# Mutating a nanobody against a DUF952 protein

Target, a DUF952 domain-containing protein from Oculatella sp. LEGE 06141: MGLIIHIAHPEHWQTAQTQGEYRPEGLEVEGFIHCSTVEQVIQVANAFYRGQHGLVLLVIDMERVRSPIKVEPPIHPNPEQADSVAEEQYPHIYGSLNLDAIVQVVDFSPNANGTFTLPAALKSV

Starting nanobody, numbered sequentially like the target: QVQLVESGGGSVQAGGSLRLSCAASGSTFFIKTMGWYRQAPGKQRELVAAITSRGTTEYADFVKGRFTISRDNAKNTVYLQMNSLKPEDTAVYYCKAELSYGADTKNKPEYWGQGTQVTVSS

In silico complex, binder last:
Amino acid sequence: MGLIIHIAHPEHWQTAQTQGEYRPEGLEVEGFIHCSTVEQVIQVANAFYRGQHGLVLLVIDMERVRSPIKVEPPIHPNPEQADSVAEEQYPHIYGSLNLDAIVQVVDFSPNANGTFTLPAALKSV
Amino acid sequence: QVQLVESGGGSVQAGGSLRLSCAASGSTFFIKTMGWYRQAPGKQRELVAAITSRGTTEYADFVKGRFTISRDNAKNTVYLQMNSLKPEDTAVYYCKAELSYGADTKNKPEYWGQGTQVTVSS
């Protein structure tokens, strides 16, 4: 689990570059930043970002992230049931993201039909 | 993409019971809320019951303790136990799943099953 991916809106990424850390709106609401593995990111994009332009992928080295990372289900289930099920798990960064953890920024645009495919830059990682 | 398959519908006499099941497949790890809706001929589709991934339930007023919604997260299945059925409960019952990923997404996808008929004879 060396690299993880975050889908970012351009305005959040632009603000981060000015302020020196990445703090998307969801961090304030949920307390963590949603991330994916390379194998997970397209599923997320097609379910929740279909047709959206101007996005970027932040390619993040987990070992460089200063905030805690927890690998857990993307939706927090009833705590009494969370421990007993092998659910698909996603990396969550519990705090702001230091920019020096970002090793690559990749433009991320939908196909003509609104769906996403994995950018060529990420197929060798 | 989530696919929902309902089962357990059928015909029953007034006062009887049925248990509906809805099995979800596909991107199920993002399902925040599952619920049951019903639609009688000529009427609008209406909420019957809903349950969140954290177990919070909501019931329409007409249910009044007769129906119970439950969720088996291991099977990605939601159930509707329907007791004390009345002829006015006759409808097609649809399962709905509402997905969420986080506050930064614009899309809040919803998926529906094909429906299962419930008929209650007097």

All structures and binding effects here are predictions, not experimental findings.

## Step 1

Q: Would S53R with P109L compromise the binder's hold?

A: Yes, severely, in the prediction. In the starting design, our reference, CDR2's Ser53 makes a backbone hydrogen bond with target Asn78, and CDR3's Pro109 rests on target Phe48. The variant cannot be placed reliably, so neither mutation can be singled out.

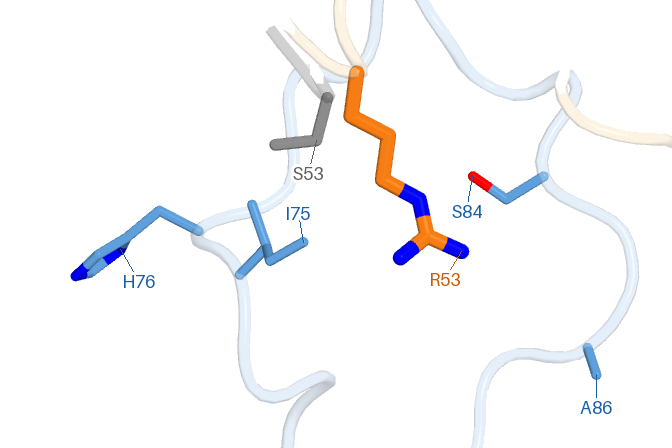
S53R, old side chain gray and new orange, with target Ile75, His76, Ser84 and Ala86 in blue. In every panel, a dashed line is a polar contact in that particular model; the description keeps to bonds found in a majority of the models.

## Step 2

Q: If we swap in R54V and P109I, does the binder hold on differently?

A: Yes, its predicted hold collapses. The backbone of CDR2's Arg54 normally bonds to target Asn78, but now no dependable arrangement emerges. Both steps so far remove binder Pro109, whose rigid ring may shape CDR3.

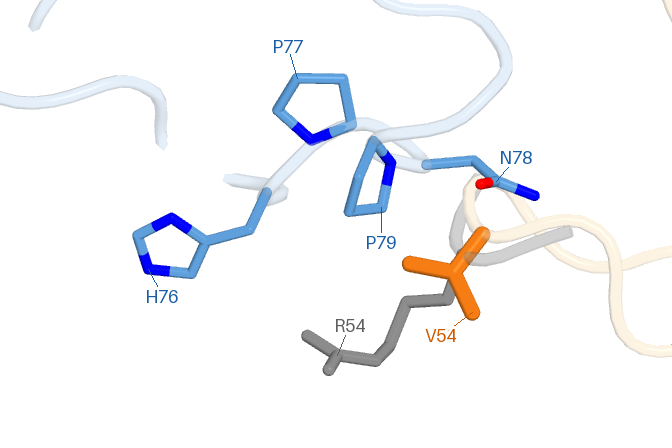
R54V beside target His76, Pro77, Asn78 and Pro79.

## Step 3

Q: Is Y101Q with P109M predicted to improve on the reference?

A: No, it is a large setback, with no settled binding position. CDR3's Tyr101 nestles against target His34, Val44, Phe48 and Tyr49. Glutamine probably suits this largely aromatic pocket poorly, though losing the proline could also be responsible.

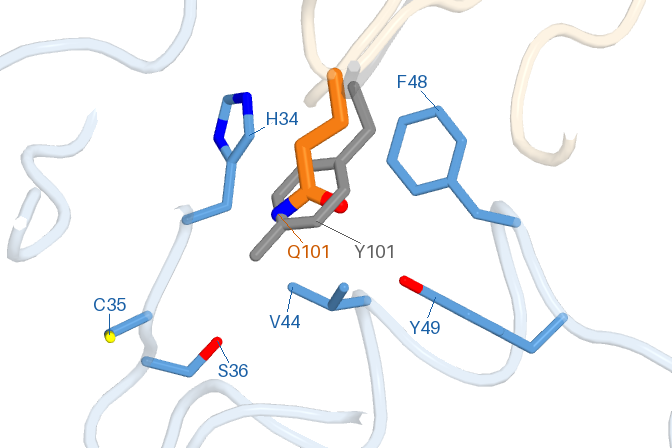
Y101Q among target His34, Val44, Phe48 and Tyr49.

## Step 4

Q: Do A103G and K106D undermine what the reference does well?

A: Yes, predicted binding suffers badly. In CDR3, Ala103 touches target Val29 and bonds through its backbone to Glu30, while binder Lys106 lies against target Gln52. Glycine may loosen the loop, and aspartate reverses a charge, but the modelled complex is too uncertain to show a cause.

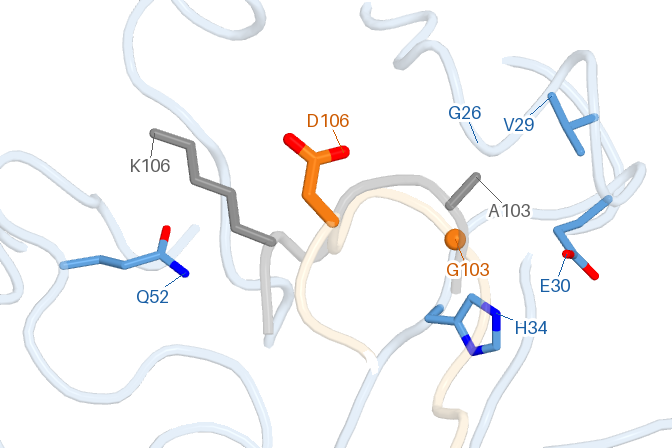
A103G and K106D with target Val29, Glu30 and Gln52.

## Step 5

Q: Would F29L strengthen the grip?

A: No, predicted binding stays roughly level, and the reference stands. CDR1's Phe29 touches target Pro74, Glu87 and Glu88; leucine keeps only Glu88. Elsewhere, binder Ser53 gains a hydrogen bond to target His76, and binder Lys106 a salt bridge to target Glu11. The ring seems dispensable.

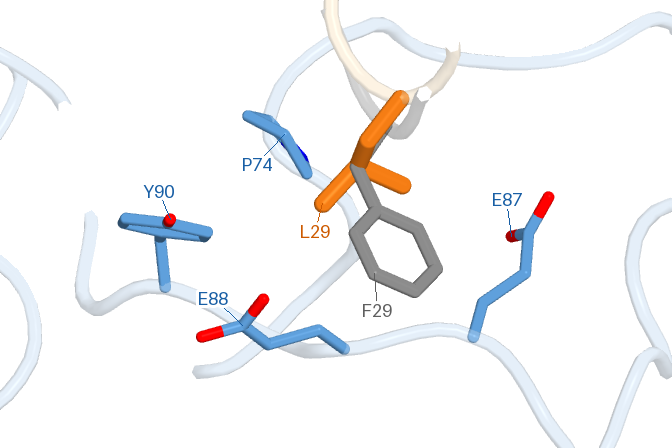
F29L near target Pro74, Glu87 and Glu88.

## Step 6

Q: G102V: keep or toss?

A: Toss; computed binding worsens sharply, leaving no trustworthy complex. CDR3's Gly102 only grazes target Glu30 and His34. Valine, branched close to the backbone, may crowd this spot or distort the loop.

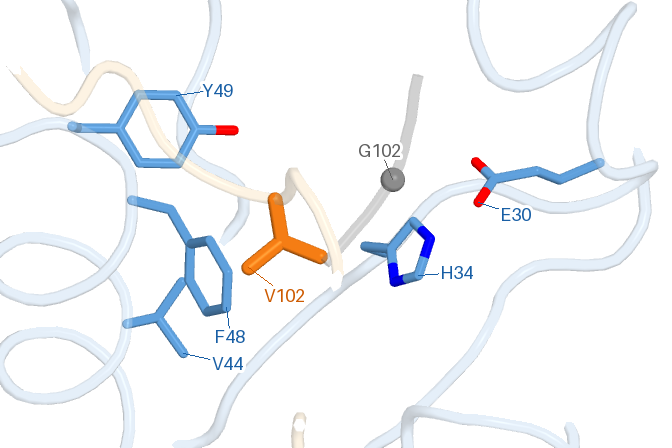
G102V laid onto the earlier design's pose, near target Glu30, His34 and Tyr49.

## Step 7

Q: Would Y101I with T105L compromise the hold?

A: Yes, a steep loss is predicted, and the binder's position becomes uncertain. Its Tyr101 and Thr105 both lean on target Phe48 and Tyr49. The replacements are hydrophobic, so greasiness alone apparently does not satisfy this surface.

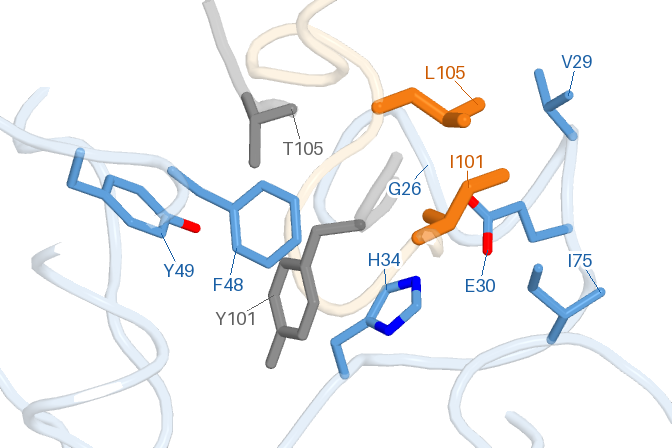
Y101I and T105L with target His34, Phe48 and Tyr49.

## Step 8

Q: If we swap in G102H and N107K, does the hold change?

A: Yes, it is predicted to be far weaker, with no convincing fit. CDR3's Asn107 touches target Phe48 and hydrogen-bonds to its backbone. Lysine might lose that bond, or histidine might crowd binder position 102.

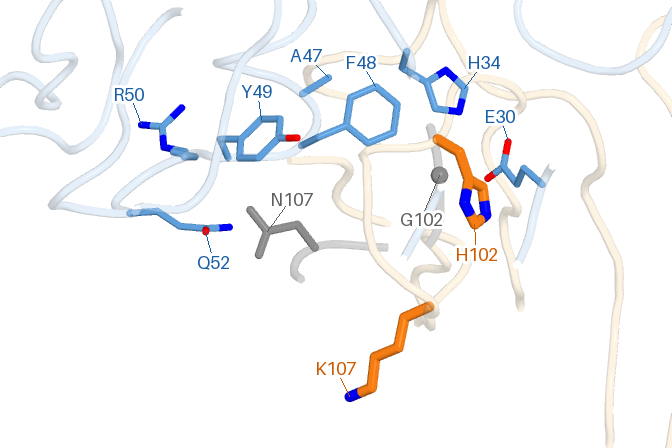
G102H and N107K with target Glu30, His34, Phe48 and Tyr49.

## Step 9

Q: Is F30L with K106N predicted to be an improvement?

A: No, it falls behind. CDR1's Phe30 spans target Val44, Phe48, Pro74 and Tyr90, whereas leucine reaches only Ile75. Binder Phe29 shifts toward the vacated patch, and Ser53 loses its bond to target Asn78. Binder Asn106 gains hydrogen bonds to target Phe48, Tyr49 and Gln52, apparently too little compensation.

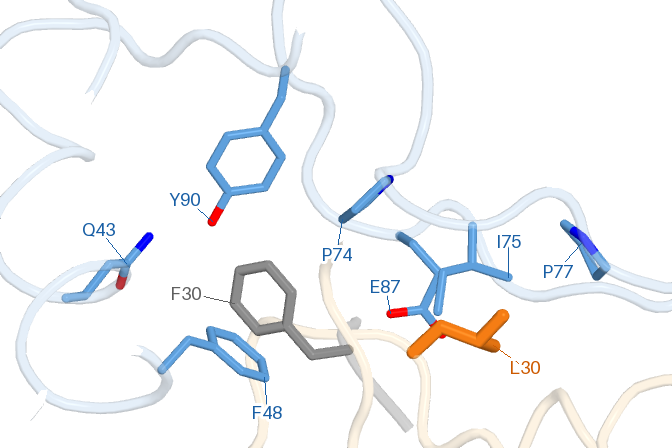
F30L among target Phe48, Pro74, Ile75 and Tyr90.

## Step 10

Q: Does F29V undermine the reference?

A: No, it improves predicted binding and becomes the reference. Valine keeps target Pro74 while letting go of Glu87 and Glu88. These contacts alone do not explain the gain.

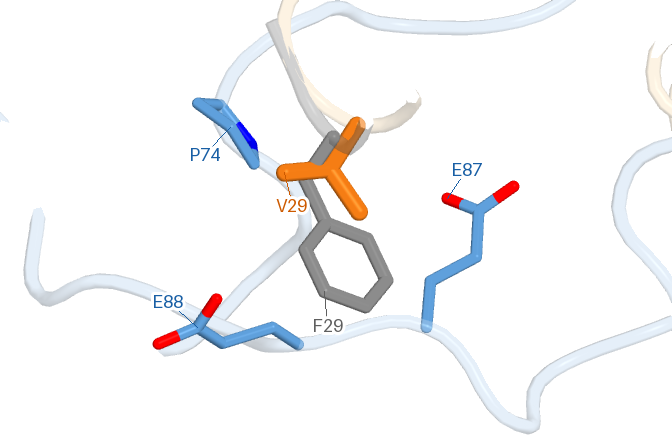
F29V beside target Pro74, Glu87 and Glu88.

## Step 11

Q: Would R54K with Y101R strengthen the grip?

A: No, the modelled grip weakens. Binder Lys54 touches target His76 but loses arginine's hydrogen bonds to His76 and Asn78. Binder Arg101 keeps tyrosine's contacts and adds a bond to the backbone of target Cys35. Burying a charge may be costly, as may the lost CDR2 bonds.

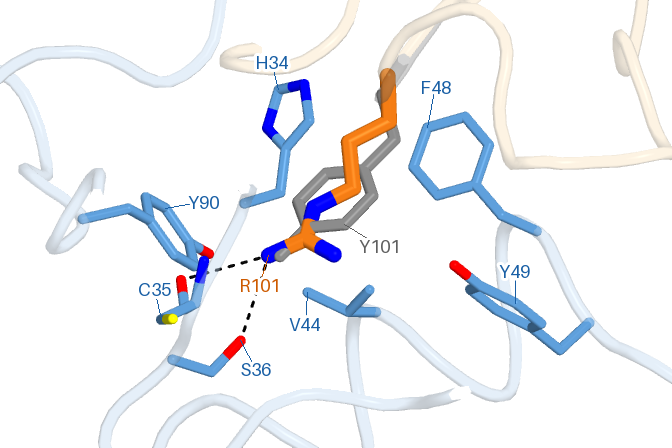
Y101R among target His34, Cys35, Ser36, Val44 and Phe48.

## Step 12

Q: S53K with Y101W: keep or toss?

A: Keep; predicted binding improves, and both join the reference. Binder Lys53 retains the backbone bond with target Asn78, adds a hydrogen bond to Ile75, lies along Ile75 and Pro77, and forms a salt bridge with Glu87.

Binder Trp101 gives up tyrosine's bond to target Ser36 but extends its packing to Cys35, Tyr49, Pro74 and Tyr90. Binder Arg54 and Asp104 lose bonds to target His76 and Glu25, respectively. A fuller pocket and paired charges are both plausible causes, inseparable here.

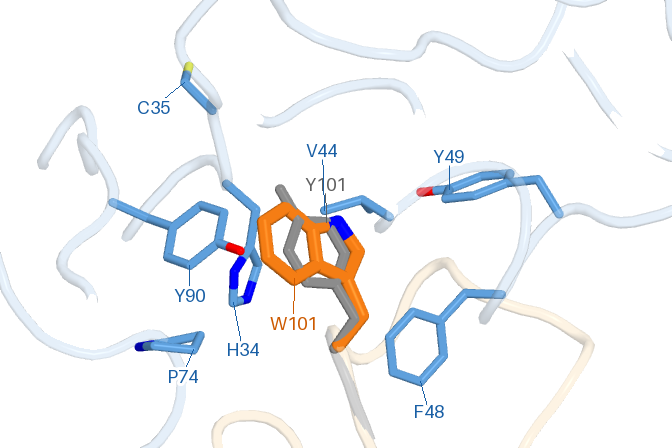
Y101W among target His34, Cys35, Phe48, Tyr49, Pro74 and Tyr90.

## Step 13

Q: Would V29W with K106L compromise the hold?

A: Unlikely; the predicted hold is about the same, so the reference stays. Like valine, binder Trp29 touches target Pro74 and Glu88; it also reaches Tyr90 and hydrogen-bonds to Glu88 and Tyr90. Binder residue 106 merely brushes target Gln52 either way. Extra contacts need not bring a gain.

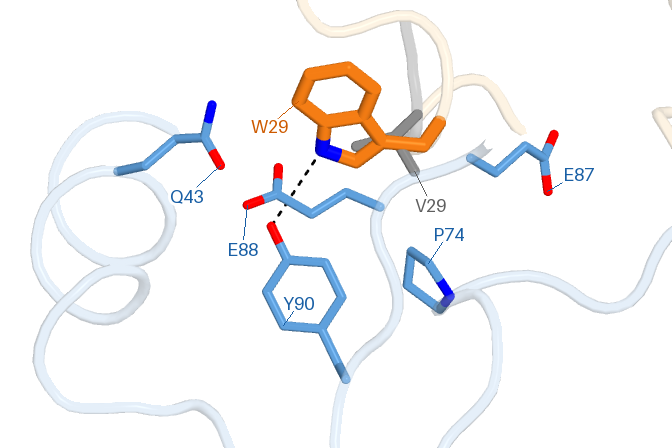
V29W near target Pro74, Glu88 and Tyr90.

## Step 14

Q: If we swap in S27L and G102S, does the binder hold on differently?

A: Yes, it is predicted to hold better, and both enter the reference. CDR1's Ser27 has no lasting contact, whereas leucine reaches target Gln43. Binder Ser102 settles against target His34, which glycine only skims. Binder Trp101 gains a hydrogen bond to target Tyr49, and binder Asp104 meets target His12, although binder Lys32 leaves target Ile75. Either mutation may help by filling unused space.

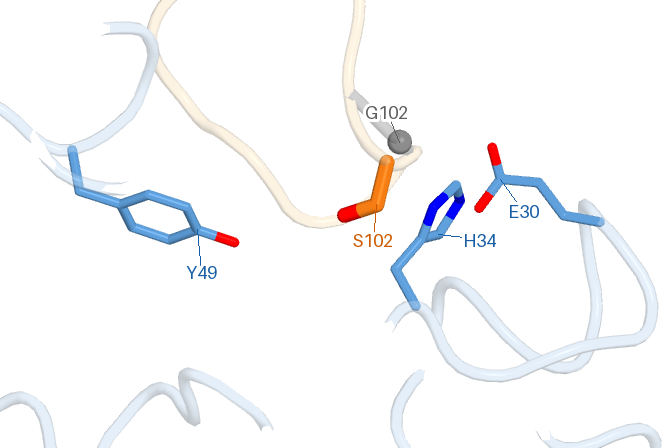
G102S beside target Glu30, His34 and Tyr49.

## Step 15

Q: Is S102D predicted to improve on the reference?

A: No, they are roughly equal, so serine stays. Aspartate still touches target His34 and adds a hydrogen bond to Tyr49, while binder Thr105 switches from packing against that tyrosine to bonding with it. The cost of stripping water from a carboxylate may cancel the benefit.

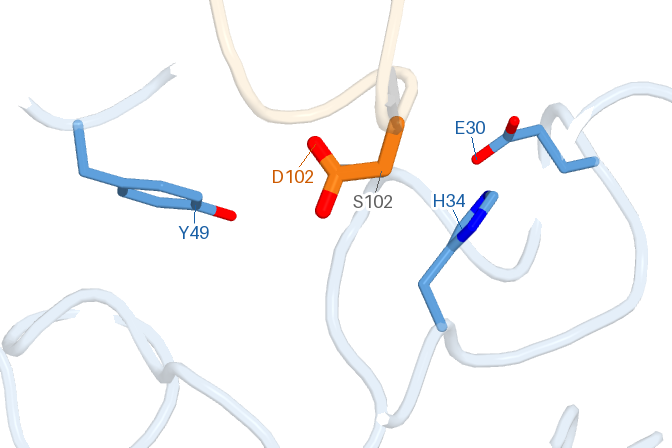
S102D beside target Glu30, His34 and Tyr49.

## Step 16

Q: Does F30Y undermine what the reference does well?

A: No, it keeps pace in the prediction, and phenylalanine stays. Tyrosine adds hydrogen bonds to target Gln43 and Tyr90 but loses Val44. Binder Trp101 also loses its contact with target Cys35 and its bond to Tyr49, suggesting an even trade.

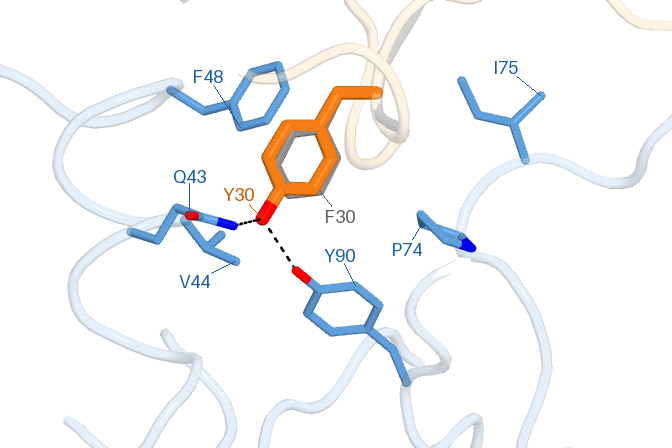
F30Y among target Gln43, Val44, Phe48, Pro74 and Tyr90.

## What this target wants

The best design, predicted to bind far better than the start, carries S27L, F29V, S53K, Y101W and G102S: QVQLVESGGGSVQAGGSLRLSCAASGLTVFIKTMGWYRQAPGKQRELVAAITKRGTTEYADFVKGRFTISRDNAKNTVYLQMNSLKPEDTAVYYCKAELSWSADTKNKPEYWGQGTQVTVSS

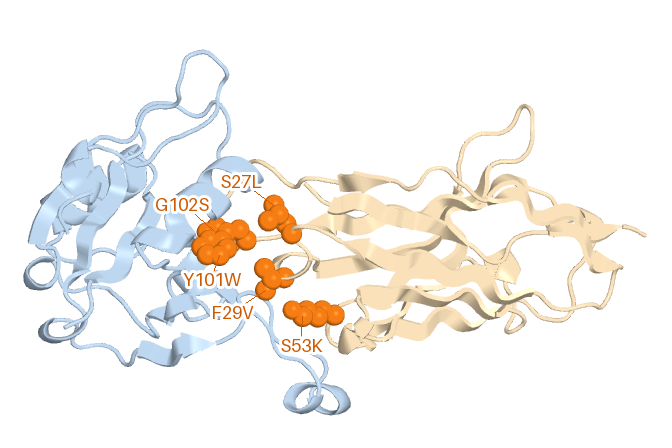
The final complex, target pale blue and binder pale orange, with side chains that differ from the start as orange spheres.

The predictions favor aromatic rings at binder positions 30 and 101, against target Val44, Phe48, Pro74 and Tyr90: phenylalanine or tyrosine at 30, and tryptophan at 101. Around this core they favor valine at 29, leucine at 27, lysine at 53 facing target Glu87, and serine or aspartate at 102 beside target His34. Only F29V shows its benefit in isolation.

They disfavor valine at binder position 102. From paired mutations, and so less certainly, they also argue against histidine there, leucine at 30, nonaromatic residues at 101, A103G with K106D, and replacing binder Asn107 or Pro109, both of which rest on target Phe48.